# Mutating an antibody Fv against a bacterial carrier domain-containing protein

Target, a bacterial carrier domain-containing protein: MNNIETKCVQLFSKIMGVPAKSIGDHSSPDTIEEWDSLLHVELIANLEKTFSIQISPEEGIELEDFKSIVSIVENKLH

Starting Fv, with VH and VL each numbered sequentially: VH: QVQLVQSGAEVKKPGASVKVSCKASGYTFTDFYIHWVRQAPGQGLEWIGEFIPRRSGANYNEKFKSKATMTVDTSTNTAYMELSSLRSEDTAVYYCASIGRRRIYRDSGYWGQGTLVTVSS VL: DIQMTQSPSSLSASVGDRVTITCSASSSVRILYWYQQKPGKAPKLLIYDTSNLASGVPSRFSGSGSGTDYTFTISSLQPEDIATYYCQQQRILFATFGQGTKVEIK

In silico complex, binder last:
Amino acid sequence: MNNIETKCVQLFSKIMGVPAKSIGDHSSPDTIEEWDSLLHVELIANLEKTFSIQISPEEGIELEDFKSIVSIVENKLH
Amino acid sequence: QVQLVQSGAEVKKPGASVKVSCKASGYTFTDFYIHWVRQAPGQGLEWIGEFIPRRSGANYNEKFKSKATMTVDTSTNTAYMELSSLRSEDTAVYYCASIGRRRIYRDSGYWGQGTLVTVSS
Amino acid sequence: DIQMTQSPSSLSASVGDRVTITCSASSSVRILYWYQQKPGKAPKLLIYDTSNLASGVPSRFSGSGSGTDYTFTISSLQPEDIATYYCQQQRILFATFGQGTKVEIK
């Protein structure tokens, strides 16, 4: 697990209040009941802060699984 | 028996505000999201936003962020939506709906009877 | 933004007919609901999670689909089924209704 993915897991676990080991590529609002709209907005804001990146509203709408969260951070830092 | 009872019809002038109430009973208030939906005369349904009582916060449709303010009073199990700077195109029936936040509650969707808000000079 | 397009916008059918309504999304959706709304009444939930009947809903109602294409069916239309039917998608940040399909009896 690379440094970016590790930070994403830690941030997601902290914000959603779920164990880090329970988070996988297909984790989504369908598999994580804690994942609601308000925590999603908080997650986006914390990704932007942690990685010094900007995620547009249009981009944030598309981030509905953990794999896509890691992918957008990687793309923004590339 | 789950019930959502909304406040009565309102007639307002352009520029005024209105606050619609939605009193919930028959279930654990924090187990459900409260959605607000409007329907202009002869038109379809339009989603305004949702309130998450457990988080004490709202998520708004972008179209309504400067128009609507959603709050709740958990001591009375009552949701509120205030509409500001009313215009004639805000004339609609406004519904509250209680929809389960957890997967096991999704089969349970309850709607208030609607509140007609008429905006006319 | 996810646009939801229902087809047809209206239909007229006889008692006993099979009625099919489609709902097409501009991109993939996660949760799809179907509602029935009779004149002057609040919407009533019929189908949740694409294909599951809500409590107390008759078995003549059904739903199916995935991705961007969804279907709602009344297997044998009854007089009390005169209503407007709406699909609704829900994603984490927003929900969108289809424009509605008005169902009438010939």

Nothing here was measured; every structure and outcome was computed.

## Mutant 1

Leucine in place of VH Ile52, with phenylalanine in place of VH Gly57, probably improved binding. Gly57 had only grazed target Leu38, whereas the ring lay against Ser37, Leu38 and Val41, plausibly covering an exposed nonpolar patch. Leu52 made less contact than isoleucine had. VH Tyr33 gained hydrogen bonds to target Asp36 and Ser37, while VH Arg55 let go of Glu34 and Asp36. This became the working design.

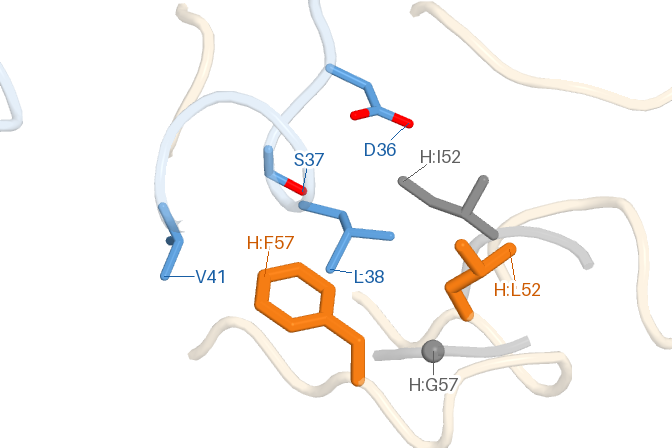
VH Leu52 and Phe57 near target Asp36, Ser37, Leu38 and Val41, with old side chains gray, new ones orange and target residues blue. The close-ups each come from a single predicted structure, whose polar contacts are dashed; the description keeps to bonds found in a majority of the models.

## Mutant 2

With asparagine in place of VH Arg106 and tyrosine in place of VL Ile92, modeling suggested a loss of affinity. Neither residue at 106 held the target steadily. Ile92 had nestled against target Pro29, Trp35, His40 and Glu64; tyrosine added hydrogen bonds but lost Trp35. That nonpolar fit may have mattered more, though Arg106's charge also went.

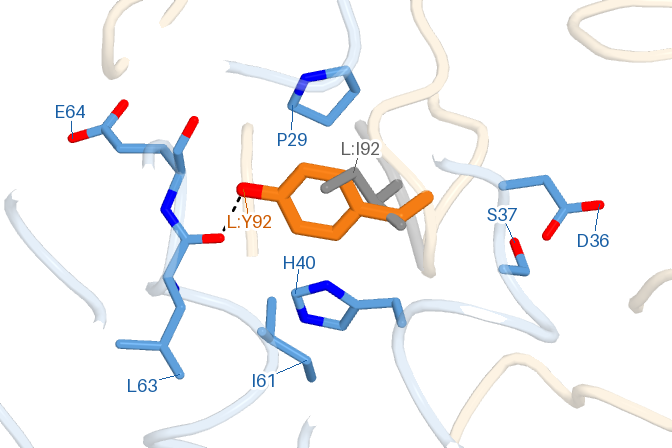
VL Tyr92 near target Pro29, Ser37, His40, Leu63 and Glu64.

## Mutant 3

Leucine in place of VH Arg55, histidine in place of VH Arg102 and tyrosine in place of VL Ile92 likely lost heavily to the working design. No reliable complex emerged. The arginines had formed salt bridges with target Glu42 and Asp36, respectively, and neither replacement offered a dependable positive charge.

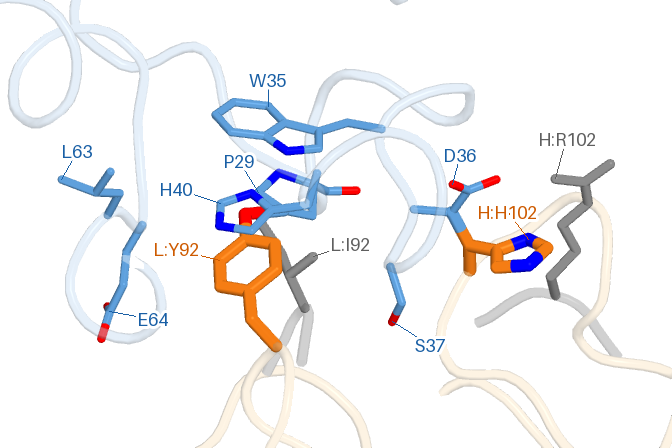
VL Tyr92 and VH His102, with target Pro29, Trp35, Asp36 and His40.

## Mutant 4

Given isoleucine in place of VH Leu52, tyrosine in place of VH Arg54 and alanine in place of VH Phe57, the binder was expected to grip far more loosely. Alanine kept target Leu38 but lost Ser37 and Val41, and VH Tyr33 lost its hydrogen bonds. Yet Ile52, Tyr54 and VH Arg55 all gained contact with target Asp36, so the contacts did not explain so large a drop.

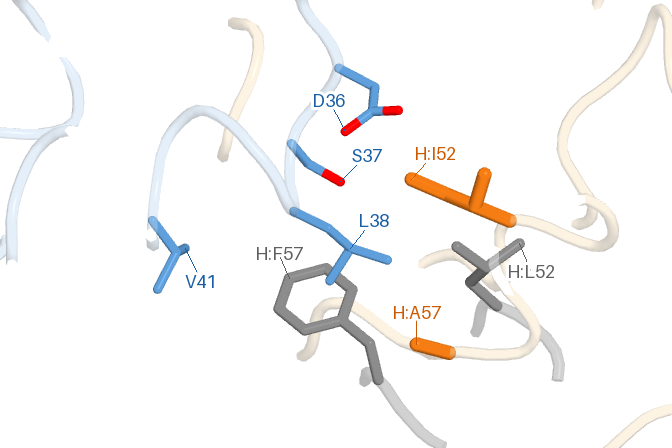
VH Ala57 and Ile52 near target Asp36, Ser37, Leu38 and Val41.

## Mutant 5

For asparagine in place of VH Arg101 and methionine in place of VL Phe94, the predicted verdict was steady binding. A hydrogen bond from Arg101 to the backbone of target Trp35 disappeared, while methionine took over the ring's contact with target Ile61. Both changes seemed tolerable, but the working design stayed as it was.

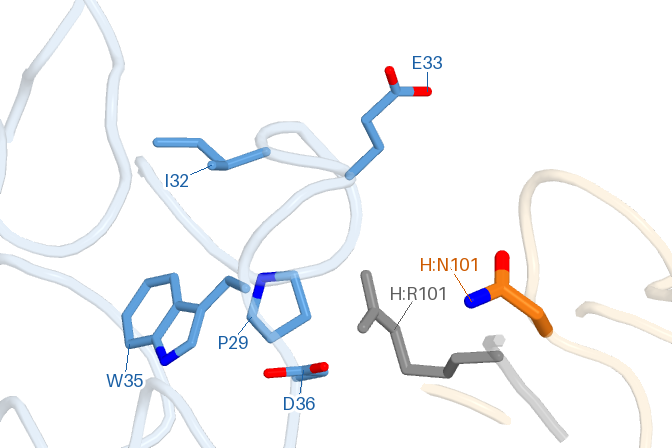
VH Asn101 near target Glu33, Trp35 and Asp36.

## Mutant 6

Glycine in place of VH Phe57, arginine in place of VL Ile31 and leucine in place of VL Phe94 probably made a better binder. Ile31 had merely brushed target Asp30, whereas arginine formed a salt bridge with it. Leu94 kept target Ile61. The ring's contacts at 57 and the hydrogen bonds of VH Tyr33 went, but VH Leu52 settled against target Asp36 and Leu38, and VH Arg55 regained the Glu34 backbone. The new charge pair was a plausible, unisolated cause. All three mutations entered the working design.

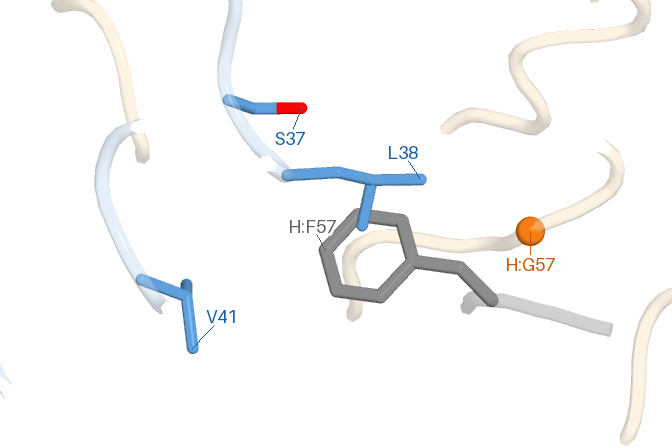
VH Gly57 near target Ser37, Leu38 and Val41.

## Mutant 7

Methionine in place of VH Arg55, isoleucine in place of VH Gly57 and tyrosine in place of VH Arg103 probably impaired binding severely. The binder found no convincing position. Arg55 had paired with target Asp36 and leaned on Leu38 and Leu39; Arg103 had held Asp30 and paired with Glu33. Removing two positive charges from this acidic surface may have been too much.

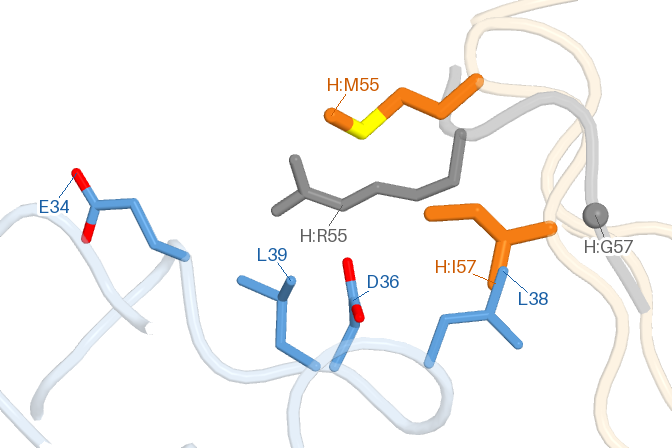
VH Met55 and Ile57, laid onto the earlier design's pose, with target Glu34, Asp36, Leu38 and Leu39.

## Mutant 8

Modeling suggested much lower affinity with phenylalanine in place of VH Tyr33, asparagine in place of VH Arg55 and tyrosine in place of VH Arg106. The complex was too uncertain to read. Tyr33 and Arg106 had been marginal contacts, so suspicion fell on Asn55, which lacked arginine's reach and charge for target Asp36.

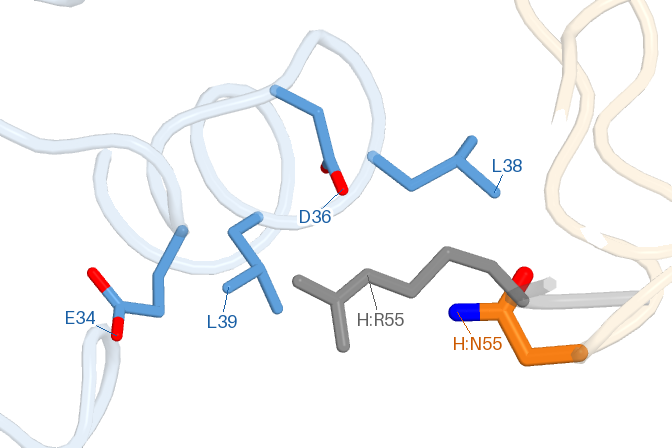
VH Asn55, laid onto the earlier design's pose, with target Glu34, Asp36, Leu38 and Leu39.

## Mutant 9

Against the working design, glutamate in place of VH Leu52 with threonine in place of VH Arg103 likely lost on binding. Glu52 kept target Leu38 but left Asp36, perhaps repelled by its like charge. Thr103 gave up target Asp30 and offered Glu33 only a hydrogen bond instead of a salt bridge. VH Arg55 also lost some contact.

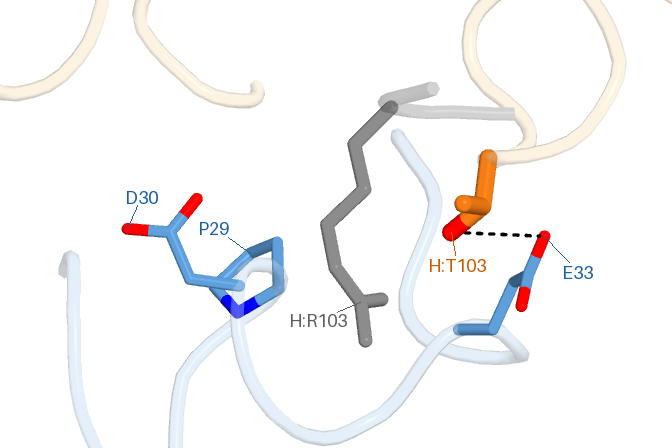
VH Thr103 near target Pro29, Asp30 and Glu33.

## Mutant 10

Once leucine stood in place of VH Tyr33 and glycine in place of VH Arg55, the predicted grip was far looser. No trustworthy arrangement remained. Tyr33 had scarcely reached target Asp36, so the likelier cause was glycine, which removed both the salt bridge to Asp36 and the long side chain lying over Leu38 and Leu39.

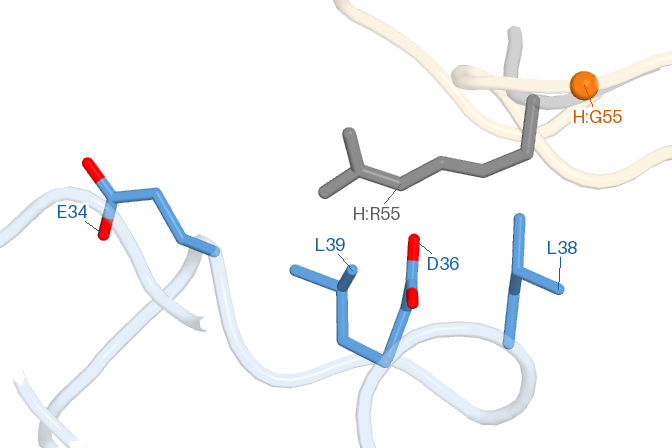
VH Gly55 with target Glu34, Asp36, Leu38 and Leu39.

## Mutant 11

For tryptophan in place of VH Ala58 and histidine in place of VL Ile92, the computed verdict was much worse binding. The binder could not be placed reliably. Tryptophan might have crowded the spot where alanine skimmed target Leu38, or a polar ring might have fitted poorly where Ile92 met target Pro29, Trp35 and His40.

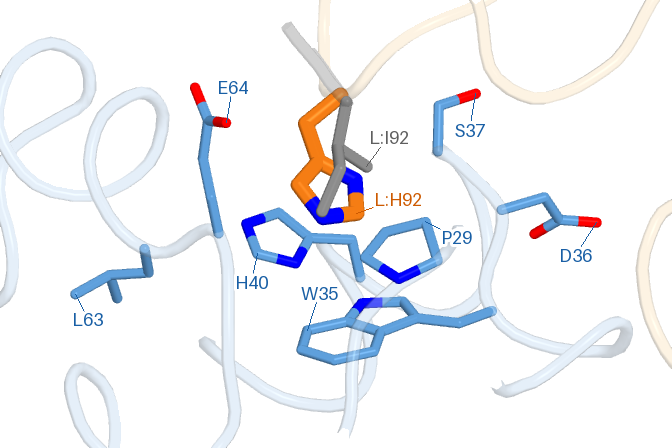
VL His92 with target Pro29, Trp35, His40 and Glu64.

## Mutant 12

Tyrosine in place of VH Arg103, with isoleucine in place of VL Leu94, probably made a worse binder. Ile94 still touched target Ile61, but Tyr103 retained neither of arginine's partners, target Asp30 and Glu33. This pointed to the lost charge and hydrogen bond as the main cost.

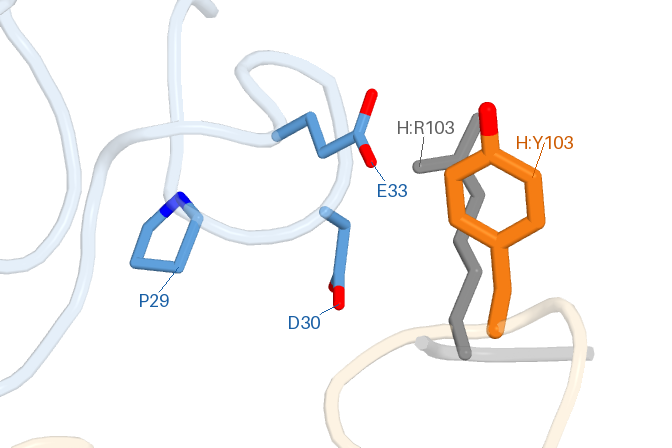
VH Tyr103 near target Pro29, Asp30 and Glu33.

## Mutant 13

Proline in place of VH Arg55, histidine in place of VH Arg103 and asparagine in place of VL Leu93 probably weakened binding greatly. No credible complex formed. Besides removing two salt bridges, the mutant put a polar amide where leucine had rested against target Ser37, His40 and Ile61. Any of the three could have contributed.

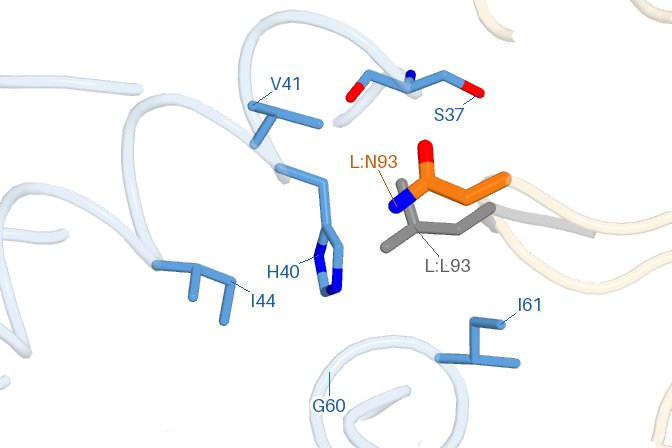
VL Asn93 with target Ser37, His40 and Ile61.

## Mutant 14

With tyrosine in place of VL Arg31, aspartate in place of VL Ile92 and isoleucine in place of VL Leu94, modeling suggested a steep fall in affinity. The binder's position was unresolved. Tyrosine could not replace the salt bridge to target Asp30, and aspartate would have brought negative charge beside target Glu64, into a site isoleucine had filled.

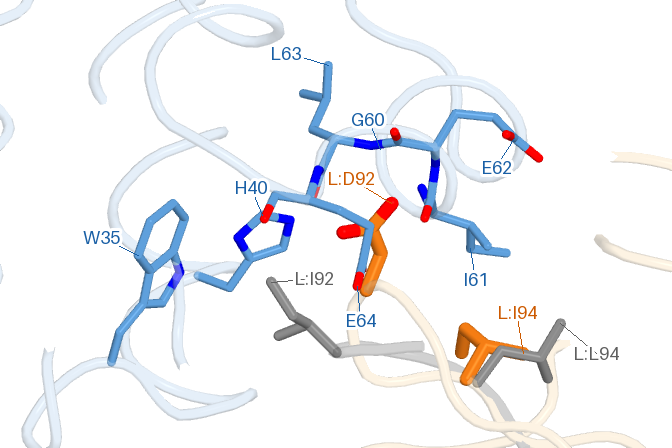
VL Asp92 and Ile94, laid onto the earlier design's pose, with target Trp35, His40, Ile61 and Glu64.

## Mutant 15

Aspartate in place of VH Tyr33, with phenylalanine in place of VH Gly57, likely beat the working design. The ring again covered target Ser37 and Leu38, which glycine had left largely bare. Asp33 made no lasting contact, and several contacts lapsed, including the salt bridge from VH Arg103 to target Glu33. The ring was the more evident explanation, though it was never tested alone. Both mutations were kept.

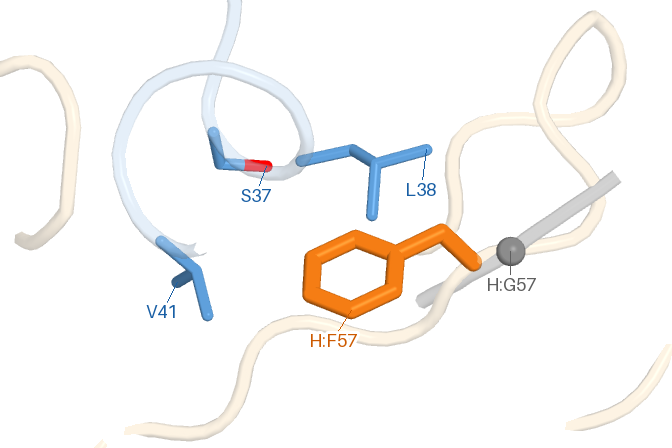
VH Phe57 near target Ser37, Leu38 and Val41.

## What the predictions favored

Mutant 15 was the best design, predicted to bind far better than the start. It carried VH Asp33, Leu52 and Phe57, and VL Arg31 and Leu94.

Its sequence: VH: QVQLVQSGAEVKKPGASVKVSCKASGYTFTDFDIHWVRQAPGQGLEWIGEFLPRRSFANYNEKFKSKATMTVDTSTNTAYMELSSLRSEDTAVYYCASIGRRRIYRDSGYWGQGTLVTVSS VL: DIQMTQSPSSLSASVGDRVTITCSASSSVRRLYWYQQKPGKAPKLLIYDTSNLASGVPSRFSGSGSGTDYTFTISSLQPEDIATYYCQQQRILLATFGQGTKVEIK

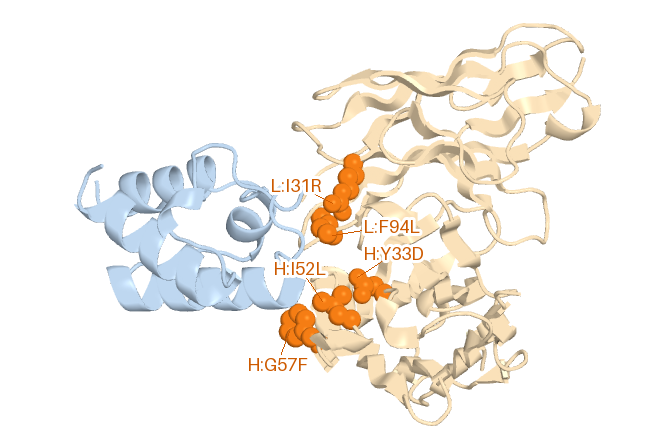
The whole final complex, with the target pale blue, the binder pale orange and side chains that differ from the start as orange spheres.

The predictions favored arginines facing the target's acidic residues: VH Arg54 and Arg55 at Asp36, VH Arg102 at Glu33, VL Arg30 and Arg31 at Asp30, and VL Arg91 at Glu62. VH Glu50 supplied a hydrogen bond to target Ser37.

They also favored nonpolar side chains among these charges: VL Ile92 against target Pro29, Trp35 and His40, VL Leu93 against His40 and Ile61, and VL Leu94 against Ile61, although position 94 appeared tolerant. Phenylalanine at VH 57 seemed helpful over target Ser37 and Leu38, but not essential.

They disfavored replacing VH Arg55, VH Arg103 or VL Ile92, and putting acidic side chains at VH 52 or VL 92. Every such mutant was predicted to bind worse, although each carried other mutations too.